# Shaping a nanobody against 8-oxo-dGTP diphosphatase

The nanobody covers a surface of 8-oxo-dGTP diphosphatase, from Gammaproteobacteria, where a loop runs into a helix beside a strand. Alanine, leucine and proline form a nonpolar centre, ringed by polar and charged side chains. All structures and effects described here come from computation, not experiment.

Target sequence: MKQVLVTAAAILNSKGELLIAKRPDDKHQGGLWEFPGGKVEAGEEILTALDRELFEELGIKTLAAKPLIKVSHDYLDKSVVLDVWVVTEFSGKAEGREGQEVRWIVHSDIDSYTFPAANLPIIEAFKNYIGENLG

Starting nanobody: QVQLVESGGGLVQAGGSLRLSCTASGRTSGIVWMAWFRQAPGKEREFLATVDWEGGGAYYMDSVKGRFTISRDKGKNTVYLQMDSLKPEDTAVYYCTANVKGDRNGQYWGQGTQVTVSS

The predicted pose of the binder on its target:
């Protein structure tokens, strides 16, 4: 069984807003929202991969991050591990550098946005983080 | 405007099984996924499992992986939760929820069904 390691971030700014990205309409599950991130390359440490992906996609440099949740999903031909972090400090101004729409949302509005089923564990972990740290 | 009705809850002995059902009605054409949550007395609501509506892909929290199976029947607009090897700790109200596509989609919830597992 092949294993694919993916990292992603719930990015919070000082106003308590969450950054989400919209999948392009011409991609699989286009029009749904997601947490920014991407594949971890062979030999790459998780936080190095996260910082690289967020710089590539958004133009930001990650300064502080905390673990949020790690989930495994088994598919017919592979196992995907999502290693998700909360990014609490970053430098730079986030913008969709790969053509994707990005949006800062008030964290309490997250249920008004449609994410793929695979992201529901991440959303629930994020809500718990907020309740413990901002609530 | 989607209505969700759960059924199949009840009393069962430890080690036993139950199958929960939840049927969606109303404007169901935009459903992206359906999911099961539970809430035990005095605890916060807990996510258990979700199923992608179009593809049928299922995703589980570790606490129920291997014991619970989520599935759906698109023709009946119904999601199921097969619960095996039940423990007293599984005692809770089980809630069905559905997510509908769009920037302003609602997340819809059922009334809940009680599951009680006796030792």
């Amino acid at each position: 069984m092949k294993q694919v390691l993916v990292t992603a971030a719930a990015i919070l700014n000082s106003k308590g807003e969450l950054l989400i990205a919209k999948r392009p309409d011409d991609k699989h599950q286009g029009g749904l929202w997601e947490f920014p991130g991407g594949k971890v390359e062979a030999g790459e440490e998780i936080l190095t991969a996260l910082d690289r992906e967020l710089f590539e996609e958004l133009g930001i440099k990650t300064l502080a991050a905390k673990p949020l949740i790690k989930v495994s999903h088994d598919y017919l031909d592979k196992s995907v591990v999502l290693d998700v972090w909360v990014v609490t400090e970053f430098s730079g101004k986030a913008e969709g550098r790969e053509g994707q729409e990005v949006r800062w949302i008030v964290h309490s509005d997250i249920d008004s946005y449609t994410f793929p089923a695979a992201n529901l564990p991440i959303i629930e972990a994020f809500k718990n983080y907020i309740g413990e740290n901002l609530g | 405007q989607v209505q969700l009705v759960e059924s199949g809850g009840g009393l069962v002995q430890a080690g036993g099984s139950l199958r929960l059902s939840c049927t969606a009605s109303g404007r169901t054409s935009g459903i992206v996924w359906m999911a099961w949550f539970r809430q035990a007395p005095g605890k916060e609501r807990e996510f258990l499992a979700t199923v992608d509506w179009e593809g049928g892909g299922a995703y589980y929290m570790d606490s129920v992986k291997g014991r619970f199976t989520i599935s759906r029947d698109k023709g009946k607009n119904t999601v199921y939760l097969q619960m095996d090897s039940l423990k007293p700790e599984d005692t809770a109200v089980y809630y069905c929820t559905a997510n509908v596509k769009g920037d302003r989609n609602g997340q819809y919830w059922g009334q809940g069904t009680q599951v009680t597992v006796s030792s």

Numbering is sequential along each chain and follows no antibody scheme. At the start, binder W33, F47, T50 and Y59 together cover target A117, A118, L120 and P121, while CDR3 reaches target T114 and L32. Each design is made from the best so far, called the parent.

## 1. Position 59

The change from Y to N at position 59 is predicted to hurt binding severely. In the parent, this CDR2 tyrosine rests against target H73, A117 and A118 and hydrogen-bonds to target Y75. With asparagine, the binder cannot be placed reliably. The small polar side chain probably cannot replace the ring's broad packing surface. Y59 stays.

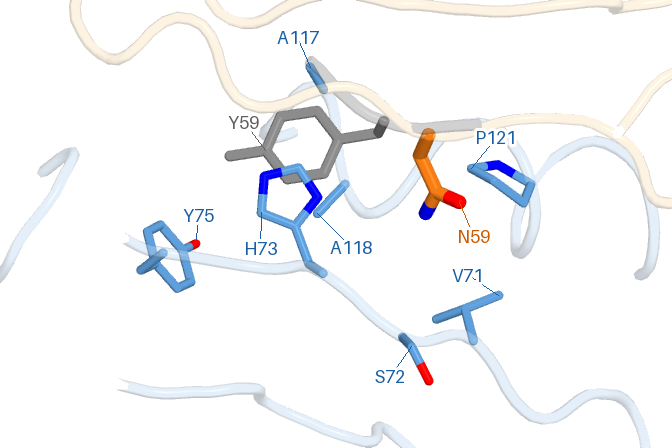
Y to N at position 59, with the old side chain gray, the new one orange, and target residues including H73, Y75 and A117 blue. Throughout, dashed lines are the polar contacts of just the one model drawn; a bond that most other predictions lack is treated as absent in the text.

## 2. Position 101

K to L at position 101 seems to leave predicted affinity intact. Like the lysine, this CDR3 leucine touches target L32, and it also reaches target T114. Elsewhere, binder Y59 loses its hydrogen bond to target Y75. These small differences may offset each other, and the parent is kept.

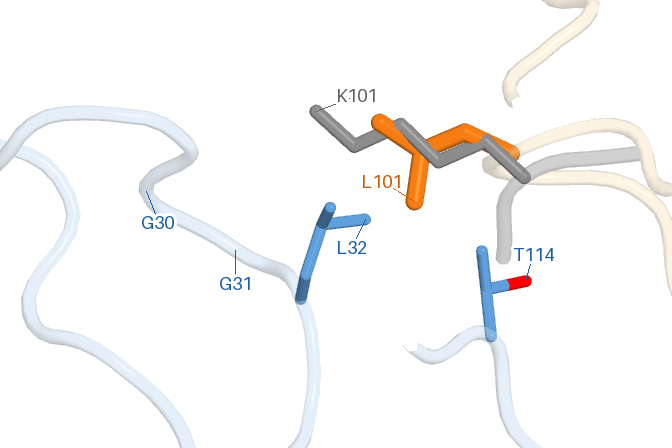
K to L at position 101, beside target G30, L32 and T114.

## 3. Positions 59 and 100

The variant with Y to F at position 59 and V to L at position 100 shows essentially no change in computed affinity. Phenylalanine keeps the ring contacts with target H73, A117 and A118 but lacks the hydroxyl that bonds to Y75. In CDR3, either residue at 100 only grazes target T114. The ring at 59 therefore appears to matter more than its hydroxyl. Neither change is kept.

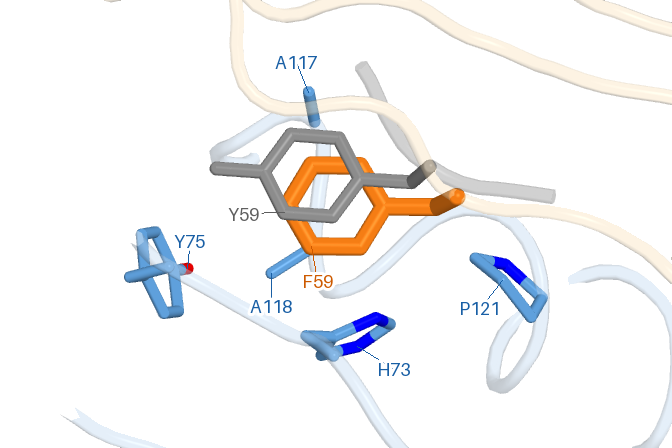
Y to F at position 59, among target H73, Y75, A117 and A118.

## 4. Position 100

The change from V to T at position 100 is neutral for predicted binding. A glancing contact with target T114 becomes a hydrogen bond, but through the binder's backbone, so the new hydroxyl seems to add little. V100 stays.

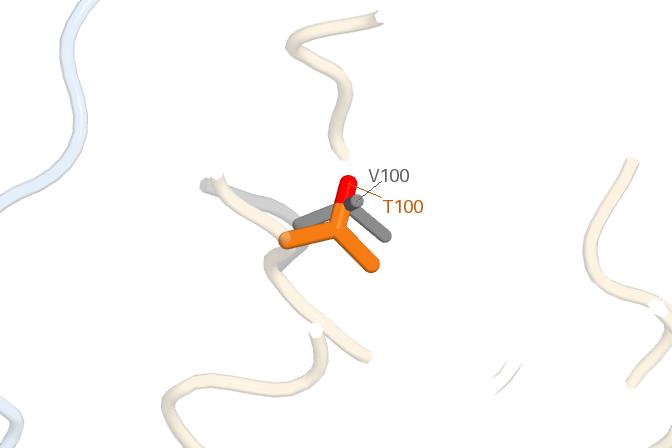
V to T at position 100, with no target residue near enough to draw.

## 5. Positions 32 and 52

V to H at position 32 with D to S at position 52 seems to diminish predicted affinity greatly. In the parent, V32 of CDR1 lies against target T114, and D52 of CDR2 brushes target Q29 and A117. The variant yields no dependable complex. Histidine may be too bulky, or the aspartate may support its loop's shape, but the effects cannot be separated. Both changes are dropped.

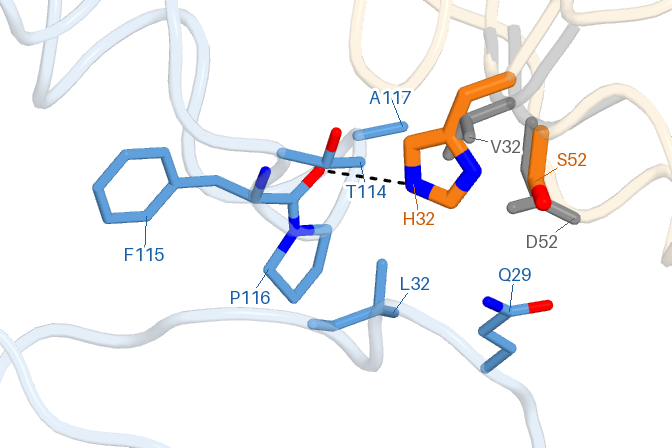
V to H at position 32 and D to S at position 52, near target Q29, T114 and A117.

## 6. Position 107

The variant with Q to R at position 107 shows a gain in computed affinity. This CDR3 glutamine hardly reaches target D111, whereas the longer, positive arginine forms salt bridges with target D111 and E124. Pairing with these acids apparently outweighs repulsion from nearby target K127. This design becomes the parent.

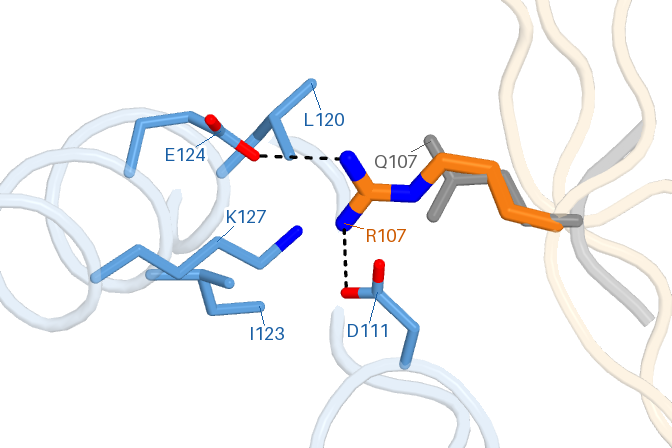
Q to R at position 107, with target D111, E124 and K127.

## 7. Positions 57 and 99

Changing G to F at position 57 and N to E at position 99 is predicted to help binding. In CDR2, glycine makes no lasting contact, while phenylalanine lays a ring against target Y75. In CDR3, this parent's N99 rests on target T114, and glutamate keeps that contact and adds a hydrogen bond.

Elsewhere, binder M61 regains contact with target P121, and binder R107 loses its bridge to target E124. The aromatic packing, the hydrogen bond or both could explain the gain. Both changes are carried forward.

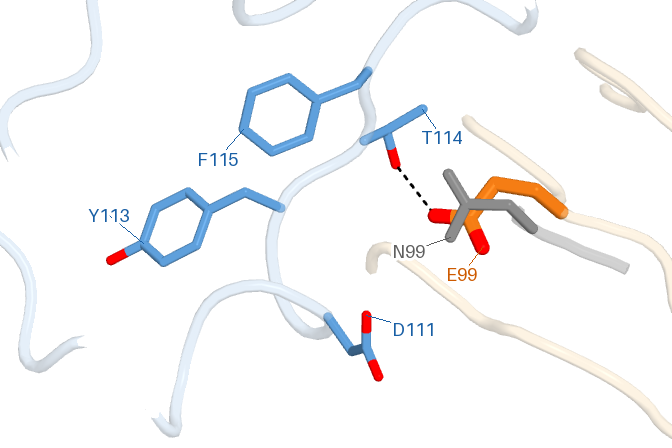
N to E at position 99, near target D111 and T114.

## 8. Position 50

T to Y at position 50 seems to diminish modelled affinity sharply. The CDR2 threonine fits against target A117 and L120, in the middle of the interface. With tyrosine, no convincing arrangement emerges, probably because the large ring has no room. T50 stays.

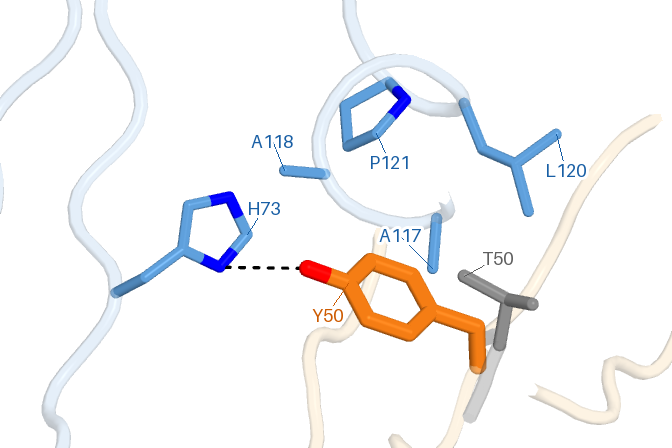
T to Y at position 50, facing target A117, L120 and P121.

## 9. Positions 32 and 59

The variant with V to T at position 32 and Y to P at position 59 shows a large loss in computed affinity. The parent's V32 touches target L32 and T114, and its Y59 spans target H73, Y75, A117 and A118. The variant's placement is uncertain. Proline removes the aromatic ring and constrains the backbone, a likely cause given design 1, though the more polar threonine may contribute. The parent stands.

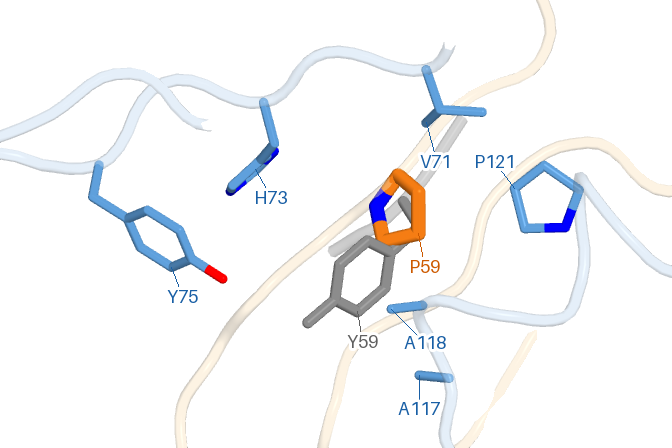
Y to P at position 59, beside target H73, Y75 and A118.

## 10. Positions 59 and 105

Changing Y to W at position 59 and N to A at position 105 is neutral for predicted binding. Tryptophan still covers target H73, A117 and A118, exchanging Y75 for P121. In CDR3, alanine gives up faint contacts with target S112, Y113 and T114, and binder K101 leaves target G30 and L32. Another aromatic ring thus seems acceptable at 59, but neither change is kept.

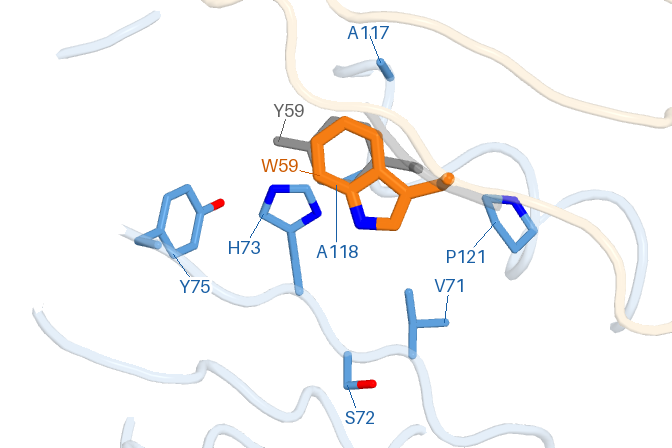
Y to W at position 59, with target H73, A117, A118 and P121.

## 11. Positions 99 and 101

E to K at position 99 with K to L at position 101 seems to enhance predicted affinity. Binder K99 still lies on target T114, but its hydrogen bond goes to the backbone of target D111 instead. Binder L101 trades the lysine's contacts with target G30 and L32 for packing against T114.

Meanwhile, binder R107 recovers its bridge to target E124, and binder D52 loses a hydrogen bond to target Q29. Binder R104 bonds through its backbone to target S112 and approaches the like-charged target R103.

Leucine alone is neutral in design 2, which points toward K99, whose amine can donate to a backbone carbonyl. That comparison uses a different parent, however, so the credit remains uncertain. Both changes are carried forward.

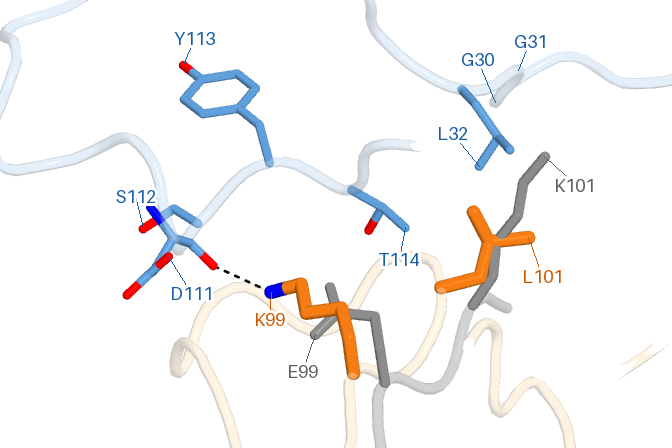
E to K at position 99 and K to L at position 101, near target L32, D111 and T114.

## 12. Positions 52 and 99

The variant with D to R at position 52 and K to V at position 99 shows a steep loss in computed affinity. In the parent, D52 skims target A117 and K99 reaches target D111 and T114. The variant has no reliable bound structure. Valine cannot make lysine's hydrogen bond, and arginine adds bulk and reverses a charge beside the nonpolar centre. Either could be responsible, and both are discarded.

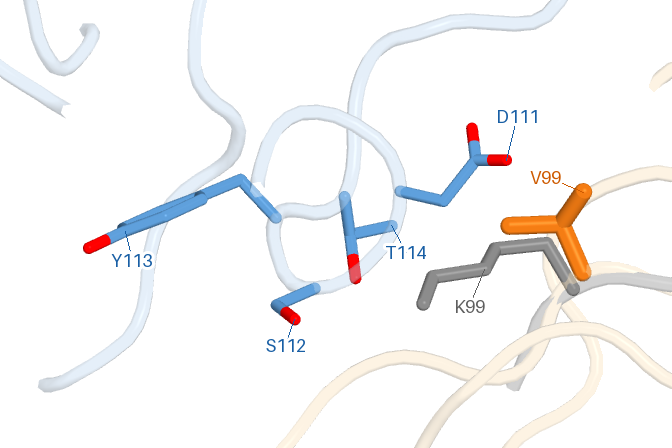
K to V at position 99, laid onto the parent's pose beside target D111 and T114.

## 13. Positions 99 and 100

Changing K to L at position 99 and V to L at position 100 is predicted to hurt binding. Binder L99 still touches target T114 but loses the bond to the D111 backbone, and binder R104 withdraws from target S112 and R103. Position 100 remains at the fringe of T114. Since L100 is tolerated in design 3, losing the lysine is the likelier cause. The parent is retained.

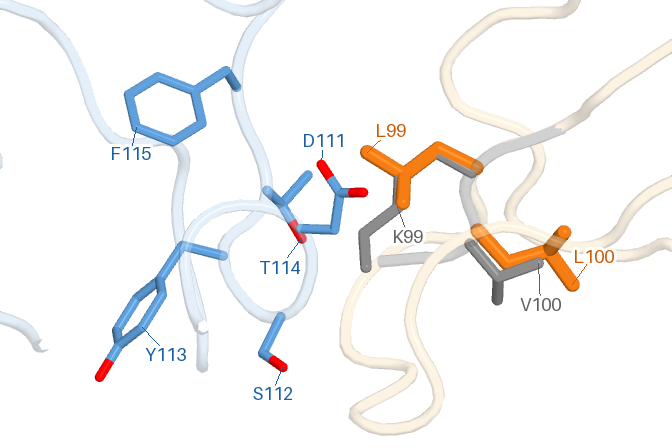
K to L at position 99 and V to L at position 100, along target D111 to F115.

## 14. Position 104

R to E at position 104 seems to leave modelled affinity intact. Glutamate removes the like-charge pairing with target R103 and preserves this CDR3 residue's backbone hydrogen bond to target S112. The repulsion is presumably weak, perhaps screened by solvent. R104 stays.

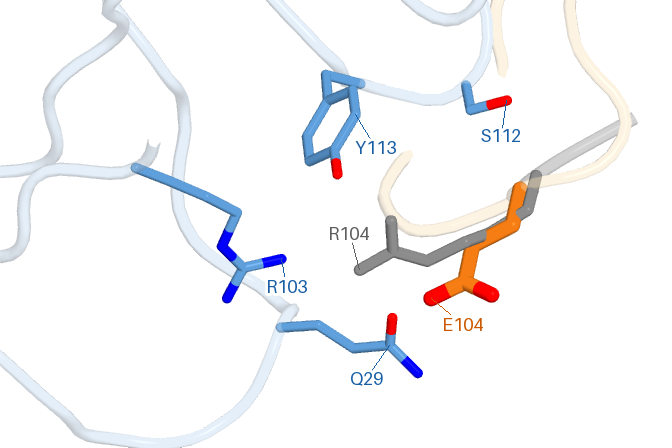
R to E at position 104, near target R103 and S112.

## 15. Positions 33 and 57

The variant with W to Q at position 33 and F to M at position 57 shows a large loss in computed affinity. In CDR1, glutamine keeps tryptophan's hydrogen bond to the target F115 backbone and its contact with A117, but no longer reaches L120. Methionine holds target Y75 but loses D74.

Binder V32 also leaves target T114, and binder R107 gives up target D111, salt bridge included, for contact with L120. Reduced aromatic packing plausibly unsettles the interface, though neither change is tested alone. Both are dropped.

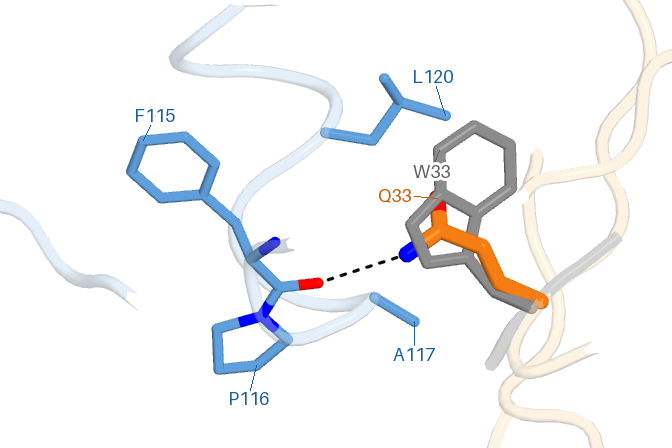
W to Q at position 33, with target F115, A117 and L120.

## What the target wants

The best overall is design 11, predicted to bind far better than the starting nanobody. It carries G to F at position 57, N to K at 99, K to L at 101 and Q to R at 107, and its interface is modelled with confidence.

Final sequence: QVQLVESGGGLVQAGGSLRLSCTASGRTSGIVWMAWFRQAPGKEREFLATVDWEGGFAYYMDSVKGRFTISRDKGKNTVYLQMDSLKPEDTAVYYCTAKVLGDRNGRYWGQGTQVTVSS

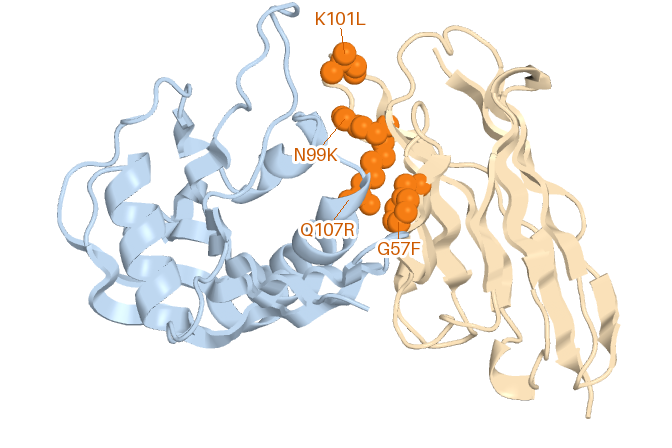
The whole final complex, with the target pale blue, the binder pale orange and side chains that differ from the start as orange spheres.

The predictions favor aromatic cover over the target's nonpolar centre, from binder W33, F47 and a ring at 59, with compact T50 among them. At the edges, they favor R107 between target D111 and E124. From paired changes, they also support F57 against target Y75 and a long hydrogen-bond donor at 99 reaching the D111 backbone. Binder positions 100, 101 and 104 appear more permissive.

They argue against a bulky ring at 50, a nonaromatic residue at 59 and, less certainly, a purely nonpolar one at 99. Binder V32, W33 and D52 are safest retained, although each is altered only alongside another change.